The target is a cupin from Mycoplasmatota, possibly a single domain of the protein: MKLYDTYDLLGIGYQKIFNFQSWRIAKLNYIKELDIQNLNFIECHHETDEIFVLIQGKCDMFILKEDSPKTFEHFSLETQKIYRIPKGVYHAHALSKDAQILIIEEDDTCDGNSHRVYLNEQEIKNLQLSTCGGN

The starting binder is a nanobody of 121 residues: QVQLQESGGGLVQAGGSLRLSCAASGRTSSILTMGWFRQAPGTEREFVAAIGVIGGSTYYADSVKGRFTISIDKAKNTVYLQMNSLKPEDTAVYYCAASRYFTINGDYDYWGQGTQVTVSS

This is the structural model for those sequences.
């Protein structure tokens, strides 16, 4: 009988670690597609809140405030804090190369209960520029 | 729903080459990563290579770096694995996989049926 399990937090991109009952924990590490220079969509989940915990490095979070035209709120995650993105809220995140993040959400999060919106060139530029100020 | 169909497997002598193809169909716009895994009898399925569909970033297992190349034809929704300098140790069933996440060596959402690659001495 195994009395406890251990999991490494190093990885590339998004990786599920384990689930229990309805929820799962995942780790999120740098991948080129999550570099600020390569962000191109925002996403929401309709049936889960999403919890972010920054372990190290940097993570920039972008929250959709208004649509038509799209405006965003930007903040950088801090270590030793828990951030909750409520269900239905569109967001994106960009990672530094050394970022390590824990994510907690409902384990049944999938394409069927999520929605992606791809951004145009101007919207992408606005996101990139917002990392220079405002936070 | 996404369906994946592999092709291109077969028998090849050590030192030879094969090119595997994986055609994706269905709701392919949800896919962010496609990859290849392999499994030899009596072993666990292991990661081989992955590619980010949007940005084209590629990742390889150490055992195949420099010999295998993953690529994508977005117009055909098809991912390729060019396998060069094949060794008997590369003998396995090769599976195509696809994910809605930016994932490399993790759980993938969709899997193909597999194609056999056999490398003889």
């Amino acid at each position: 009988m195994k009395l406890y399990d251990t999991y490494d937090l190093l990885g590339i991109g998004y990786q599920k670690i384990f689930n229990f009952q309805s929820w799962r924990i995942a780790k999120l590490n740098y991948i080129k597609e999550l570099d600020i220079q390569n962000l191109n969509f925002i996403e929401c989940h309709h049936e889960t809140d999403e919890i972010f915990v920054l372990i190290q490095g940097k993570c920039d979070m972008f929250i959709l405030k208004e649509d038509s035209p799209k405006t965003f709120e930007h903040f950088s995650l801090e270590t030793q804090k828990i951030y909750r993105i409520p269900k239905g809220v569109y967001h994106a995140h960009a990672l530094s190369k050394d970022a390590q993040i824990l994510i907690i959400e409902e384990d049944d999060t999938c394409d069927g209960n999520s929605h992606r919106v791809y951004l145009n060139e101007q919207e992408i530029k606005n996101l990139q520029l917002s990392t220079c100020g405002g936070n | 729903q996404v369906q994946l169909q592999e092709s291109g497997g077969g028998l090849v002598q050590a030192g030879g080459s094969l090119r595997l193809s994986c055609a994706a169909s269905g709701r392919t716009s949800s896919i962010l990563t496609m990859g290849w895994f392999r499994q030899a009898p009596g072993t666990e399925r292991e990661f081989v290579a992955a590619i980010g569909v949007i940005g084209g970033s590629t990742y390889y297992a150490d055992s195949v770096k420099g010999r295998f190349t993953i690529s994508i034809d977005k117009a055909k929704n098809t991912v390729y694995l060019q396998m060069n300098s094949l060794k008997p140790e590369d003998t396995a069933v090769y599976y195509c996989a696809a994910s809605r996440y930016f994932t490399i060596n993790g759980d993938y959402d969709y899997w193909g049926q597999g194609t056999q690659v056999t490398v003889s001495s």

The site combines strand residues of the target, including Y14, R24, F41, E43 and R116, with loops around I12, I31 to L34, and T109 to D111. The binder meets it with all three variable loops: CDR1 lies by target D111 and R116, CDR2 by K32, E33 and N40, and CDR3 reaches across from Y14 to D111. Numbering runs sequentially along each chain rather than following an antibody scheme. Nothing here is measured; every structure and outcome is a prediction.

We begin with S to D at position 30 and L to V at position 32, both in CDR1: predicted binding deteriorates versus the starting design. Binder S30 hydrogen-bonds to target D111, whereas the aspartate loses that contact and bonds to target Y118, perhaps because like charges repel. The shorter valine still touches target F41 but no longer reaches R116. Either mutation could be responsible.

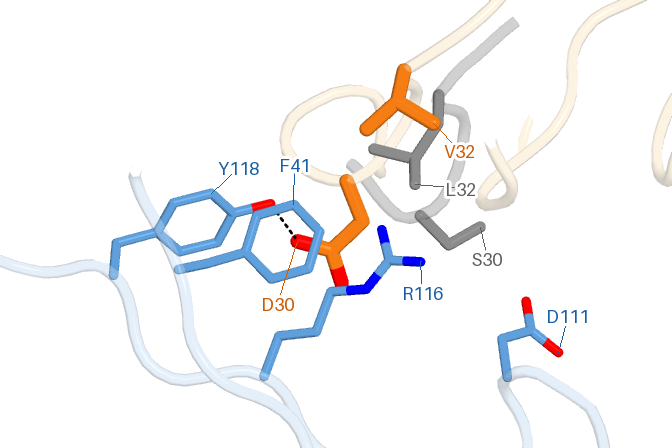
Binder S to D at position 30 and L to V at position 32 near target F41, D111, R116 and Y118, with old side chains gray, new ones orange and target residues blue. Dashes in these pictures mark polar contacts in a single prediction; the text follows the consensus of the predictions, so the two can differ.

Introduced together into CDR3, Y to H at position 101 and F to Y at position 102 produce no net change in predicted binding. Histidine still rests on target Y14 but gives up the hydrogen bonds to R24 and the T109 backbone, suggesting that these are dispensable. The new tyrosine preserves the backbone pairing with target Y14 and sits against the same I31, E33, L34 and F41. The starting design stays.

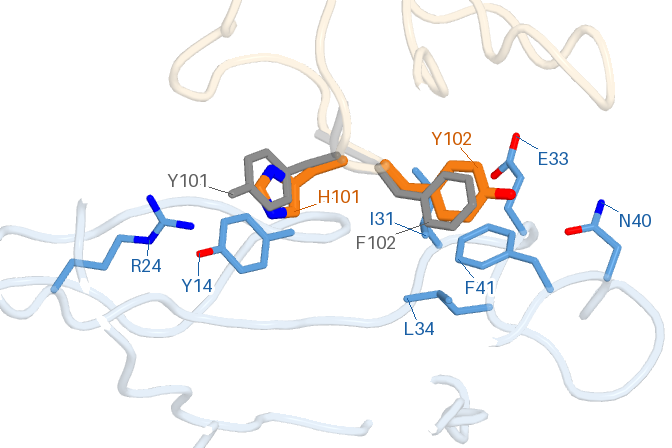
Y to H at position 101 and F to Y at position 102, with target Y14, R24, I31, L34 and F41.

Swapped into CDR2, G to F at position 52 and S to A at position 57 severely impair modelled binding. The glycine only grazes target E33, while the serine hydrogen-bonds to it and lies against K32. Alanine lacks the hydroxyl, and a phenyl ring may not fit where there was no side chain. The variant cannot be placed reliably, so both explanations are conjecture.

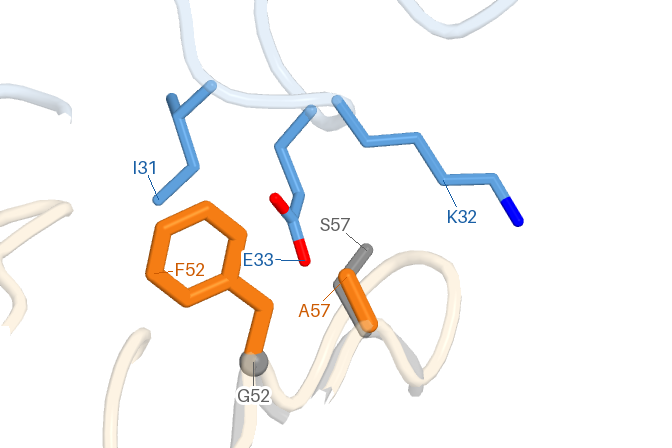
G to F at position 52 and S to A at position 57, overlaid on the earlier design's pose beside target I31, K32 and E33.

For L to E at position 32 with R to N at position 100, the prediction is greatly impaired binding. No dependable complex emerges, but we can see what is removed. Binder L32 covers target F41, a poor neighbour for a carboxylate. Binder R100, in CDR3, forms salt bridges with target E43 and D111, which a short, neutral asparagine cannot do.

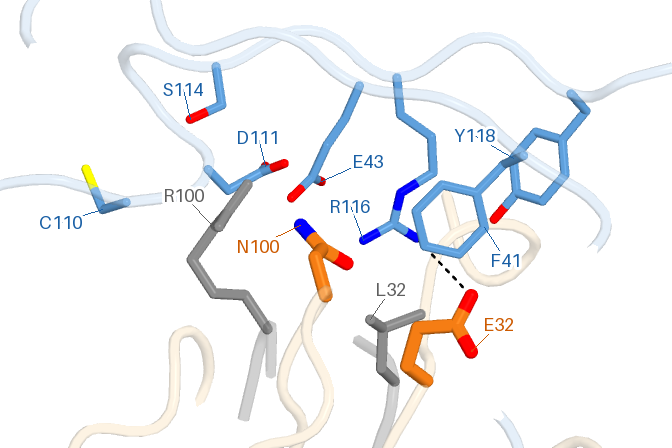
L to E at position 32 and R to N at position 100, with target F41, E43, D111 and R116.

For the variant with S to D at position 30 and I to Y at position 54, the expected strength of binding shrinks. Aspartate again trades target D111 for Y118. In CDR2, isoleucine's packing against target N40 gives way to a tyrosine that merely brushes N40 and Y118. The repeated loss casts suspicion on the aspartate, though it has not been tested alone.

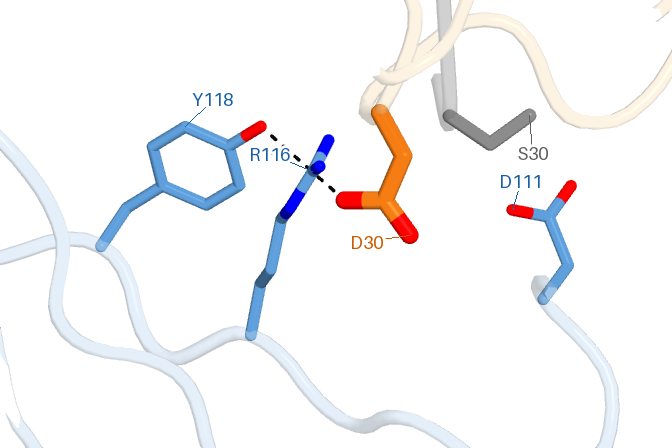
S to D at position 30, with target D111, R116 and Y118.

The variant with S to H at position 30 and G to N at position 55 is predicted to perform on par with the starting design, which we keep. Histidine rests against target D111 without the serine's hydrogen bond, so aspartate's trouble may be its charge more than the missing bond. The asparagine makes only glancing contact with target E33, N38 and N40. Binder Y59 gains a hydrogen bond to target E33 as binder S57 loses its own, a possible compensation.

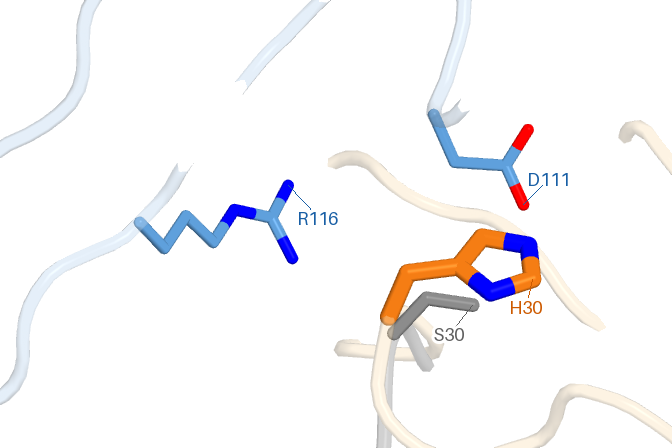
S to H at position 30, with target D111 and R116.

With G to S at position 52 and F to G at position 102, computed binding deteriorates sharply, and no trustworthy pose is found. Glycine strips away the ring that lay among target I31, L34 and F41, presumably leaving a hydrophobic hollow unfilled. Yet both variants that replace binder G52 have fared badly, so that mutation may matter too.

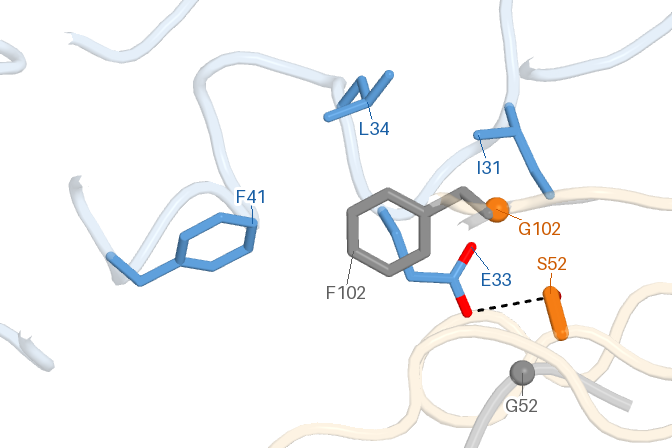
G to S at position 52 and F to G at position 102, with target I31, E33, L34 and F41.

Together, I to V at position 54 and T to D at position 103 produce a loss in predicted binding. Valine contacts target E33 instead of N40. In CDR3, the threonine's hydrogen bond to the target Y14 backbone disappears, and the aspartate hardly meets that residue. The damage spreads: binder S30, S57 and R100 lose their bonds to target D111, E33 and E43, respectively.

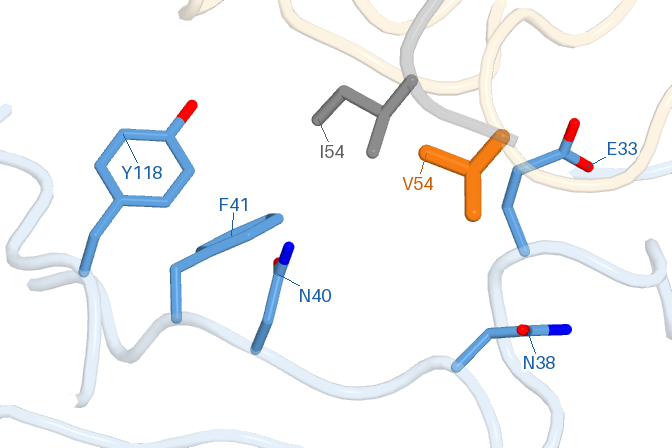
I to V at position 54, with target E33, N38, N40 and F41.

The combination of G to A at position 55 and D to E at position 107 boosts modelled binding. Where glycine scarcely met target E33, alanine nestles against K32 and E33, and the backbones of binder residues 55 to 57 all hydrogen-bond to E33. The methyl group may help settle this turn. In CDR3, the longer glutamate forms a salt bridge with target K16, which aspartate only approached. Either could explain the gain, and both are carried forward in what is now the best design so far.

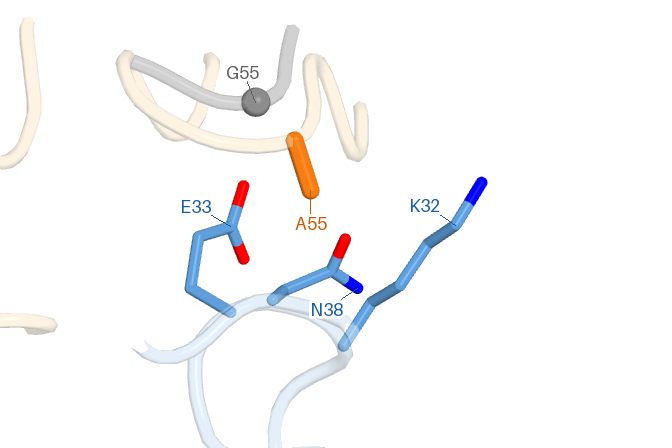
G to A at position 55, with target K32, E33 and N38.

The prediction for A to W at position 55 with T to W at position 103 is much weaker binding than for the best design so far. Both original residues are small and close to the target, the alanine against K32 and E33 and the threonine bonded to the Y14 backbone. Bulky indole rings may crowd either spot, but there is no credible pose to tell us which.

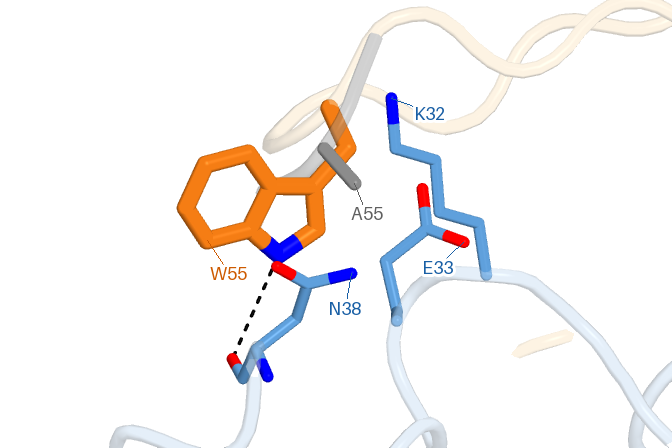
A to W at position 55, with target K32, E33 and N38.

With L to F at position 32 and R to N at position 100, the expected strength of binding falls steeply. Phenylalanine keeps leucine's contacts with target F41 and R116. Asparagine still touches target D111 and bonds through its backbone to R116, but the salt bridges to E43 and D111 are gone, as is the hydrogen bond from binder Y110 to D111. The lost positive charge is the likelier cause, consistent with the earlier asparagine variant.

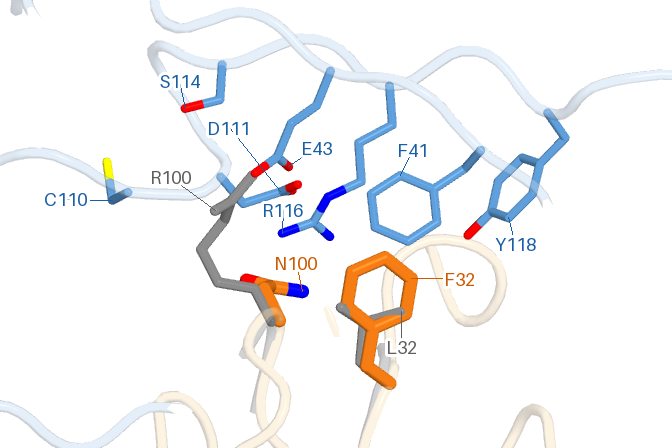
L to F at position 32 and R to N at position 100, with target F41, E43, D111 and R116.

The variant with I to R at position 54 and S to K at position 57 is predicted to perform far worse than the best design so far. There the isoleucine contacts target E33, N40 and F41, and the serine hydrogen-bonds to E33. Positive charges might seem suited to that glutamate, but these side chains are long, and target K32 and R116 are also nearby. Crowding and repulsion remain guesses, since the binder's placement is uncertain.

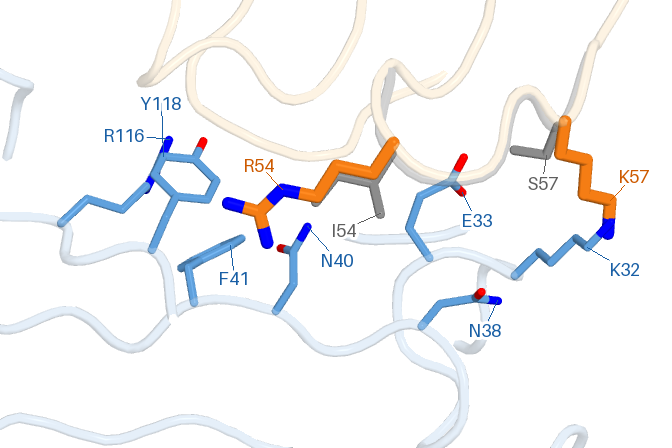
I to R at position 54 and S to K at position 57, overlaid on the earlier design's pose near target K32, E33, N40 and R116.

Next come V to W at position 53 and I to T at position 54, both in CDR2: predicted binding improves. Tryptophan, like the valine before it, only skims target E33, and threonine has less contact with the target than isoleucine did. Binder A55 does gain packing against target N38, but the contacts do not really explain the result. Both mutations join the best design so far.

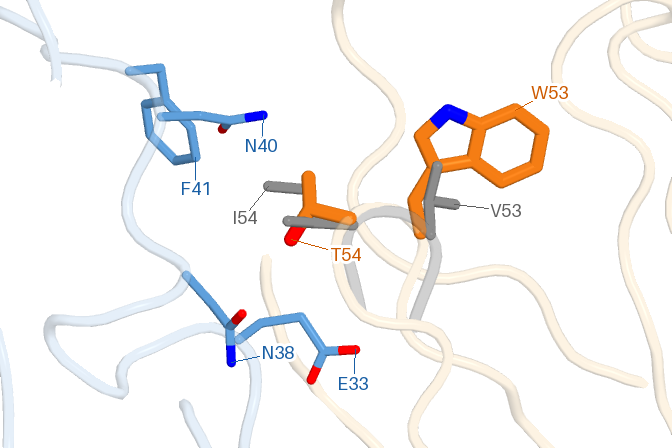
V to W at position 53 and I to T at position 54, with target E33, N38, N40 and F41.

Introduced into that design, R to N at position 27 and Y to R at position 101 produce no net change in computed binding, and are not kept. In CDR1, asparagine largely withdraws from target D111, whose backbone the arginine had bonded. The new arginine at 101 retains contact with target Y14 and replaces tyrosine's hydrogen bonds with a salt bridge to target E105. It also approaches the positive target R24, so these effects may cancel.

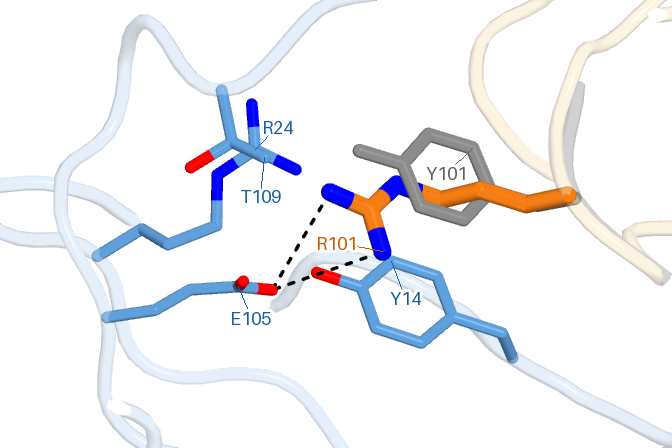
Y to R at position 101, with target Y14, R24, E105 and T109.

Swapping in A to S at position 55 and T to Y at position 103 strongly impairs modelled binding. Serine hydrogen-bonds to target E33 but loses alanine's backbone bond to it and the packing against E33 and N38. Tyrosine leans on target Y14 without bonding to its backbone, and binder R27 and S30 lose bonds to target D111. Every replacement of binder T103 has accompanied a loss, which implicates the threonine without isolating it.

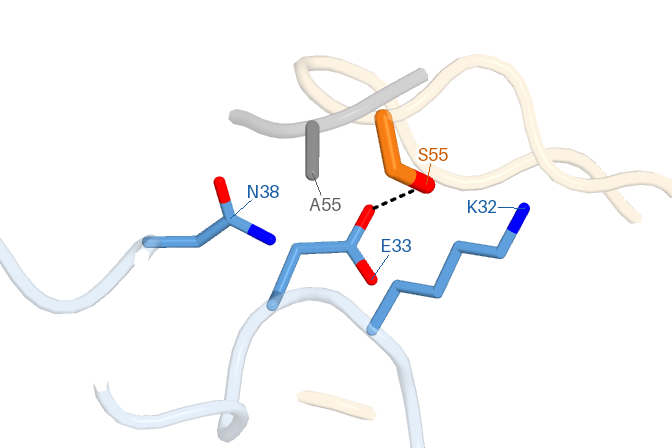
A to S at position 55, with target K32, E33 and N38.

For Y to L at position 101 with I to P at position 104, the prediction is essentially unaltered binding, and the best design so far stands. Leucine, like histidine and arginine before it, keeps the contact with target Y14 while dropping tyrosine's hydrogen bonds. Proline covers target I12 and I31 as isoleucine did, so a compact nonpolar side chain seems sufficient at this CDR3 position.

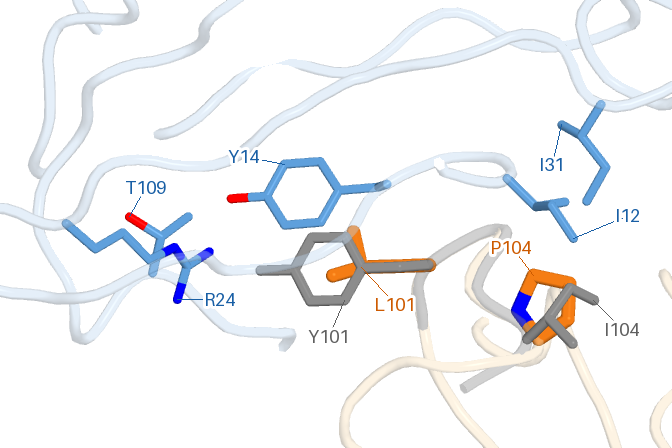
Y to L at position 101 and I to P at position 104, with target I12, Y14, R24, I31 and T109.

The best design overall carries V to W at position 53, I to T at position 54, G to A at position 55 and D to E at position 107. It has a confidently modelled interface and is predicted to bind far better than the start: QVQLQESGGGLVQAGGSLRLSCAASGRTSSILTMGWFRQAPGTEREFVAAIGWTAGSTYYADSVKGRFTISIDKAKNTVYLQMNSLKPEDTAVYYCAASRYFTINGEYDYWGQGTQVTVSS

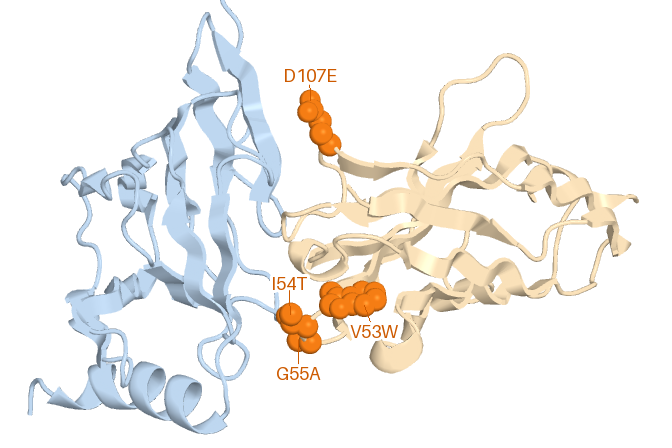
The whole final complex, with the target pale blue, the binder pale orange and side chains that differ from the start as orange spheres.

What does this target want? Because the mutations came in pairs, each preference is an inference. In CDR3, the predictions favor arginine at 100 for target E43 and D111, an aromatic ring at 102 for the patch of I31, L34 and F41, and threonine at 103 for the Y14 backbone. Position 101 accepts varied side chains that lie against target Y14, position 104 suits a nonpolar one, and glutamate at 107 can reach target K16. In CDR1, they favor serine or histidine at 30 and leucine at 32 over target F41. In CDR2, they favor glycine at 52, tryptophan and threonine together at 53 and 54, and alanine at 55 and serine at 57 beside target K32 and E33.

The predictions argue against a negative charge at binder position 30, against losing the charge at 100 or the ring at 102, and against replacing G52 or T103. They also disfavor tryptophan at 55 and long, positive side chains at 54 and 57, where CDR2 lies close to the target's E33 loop.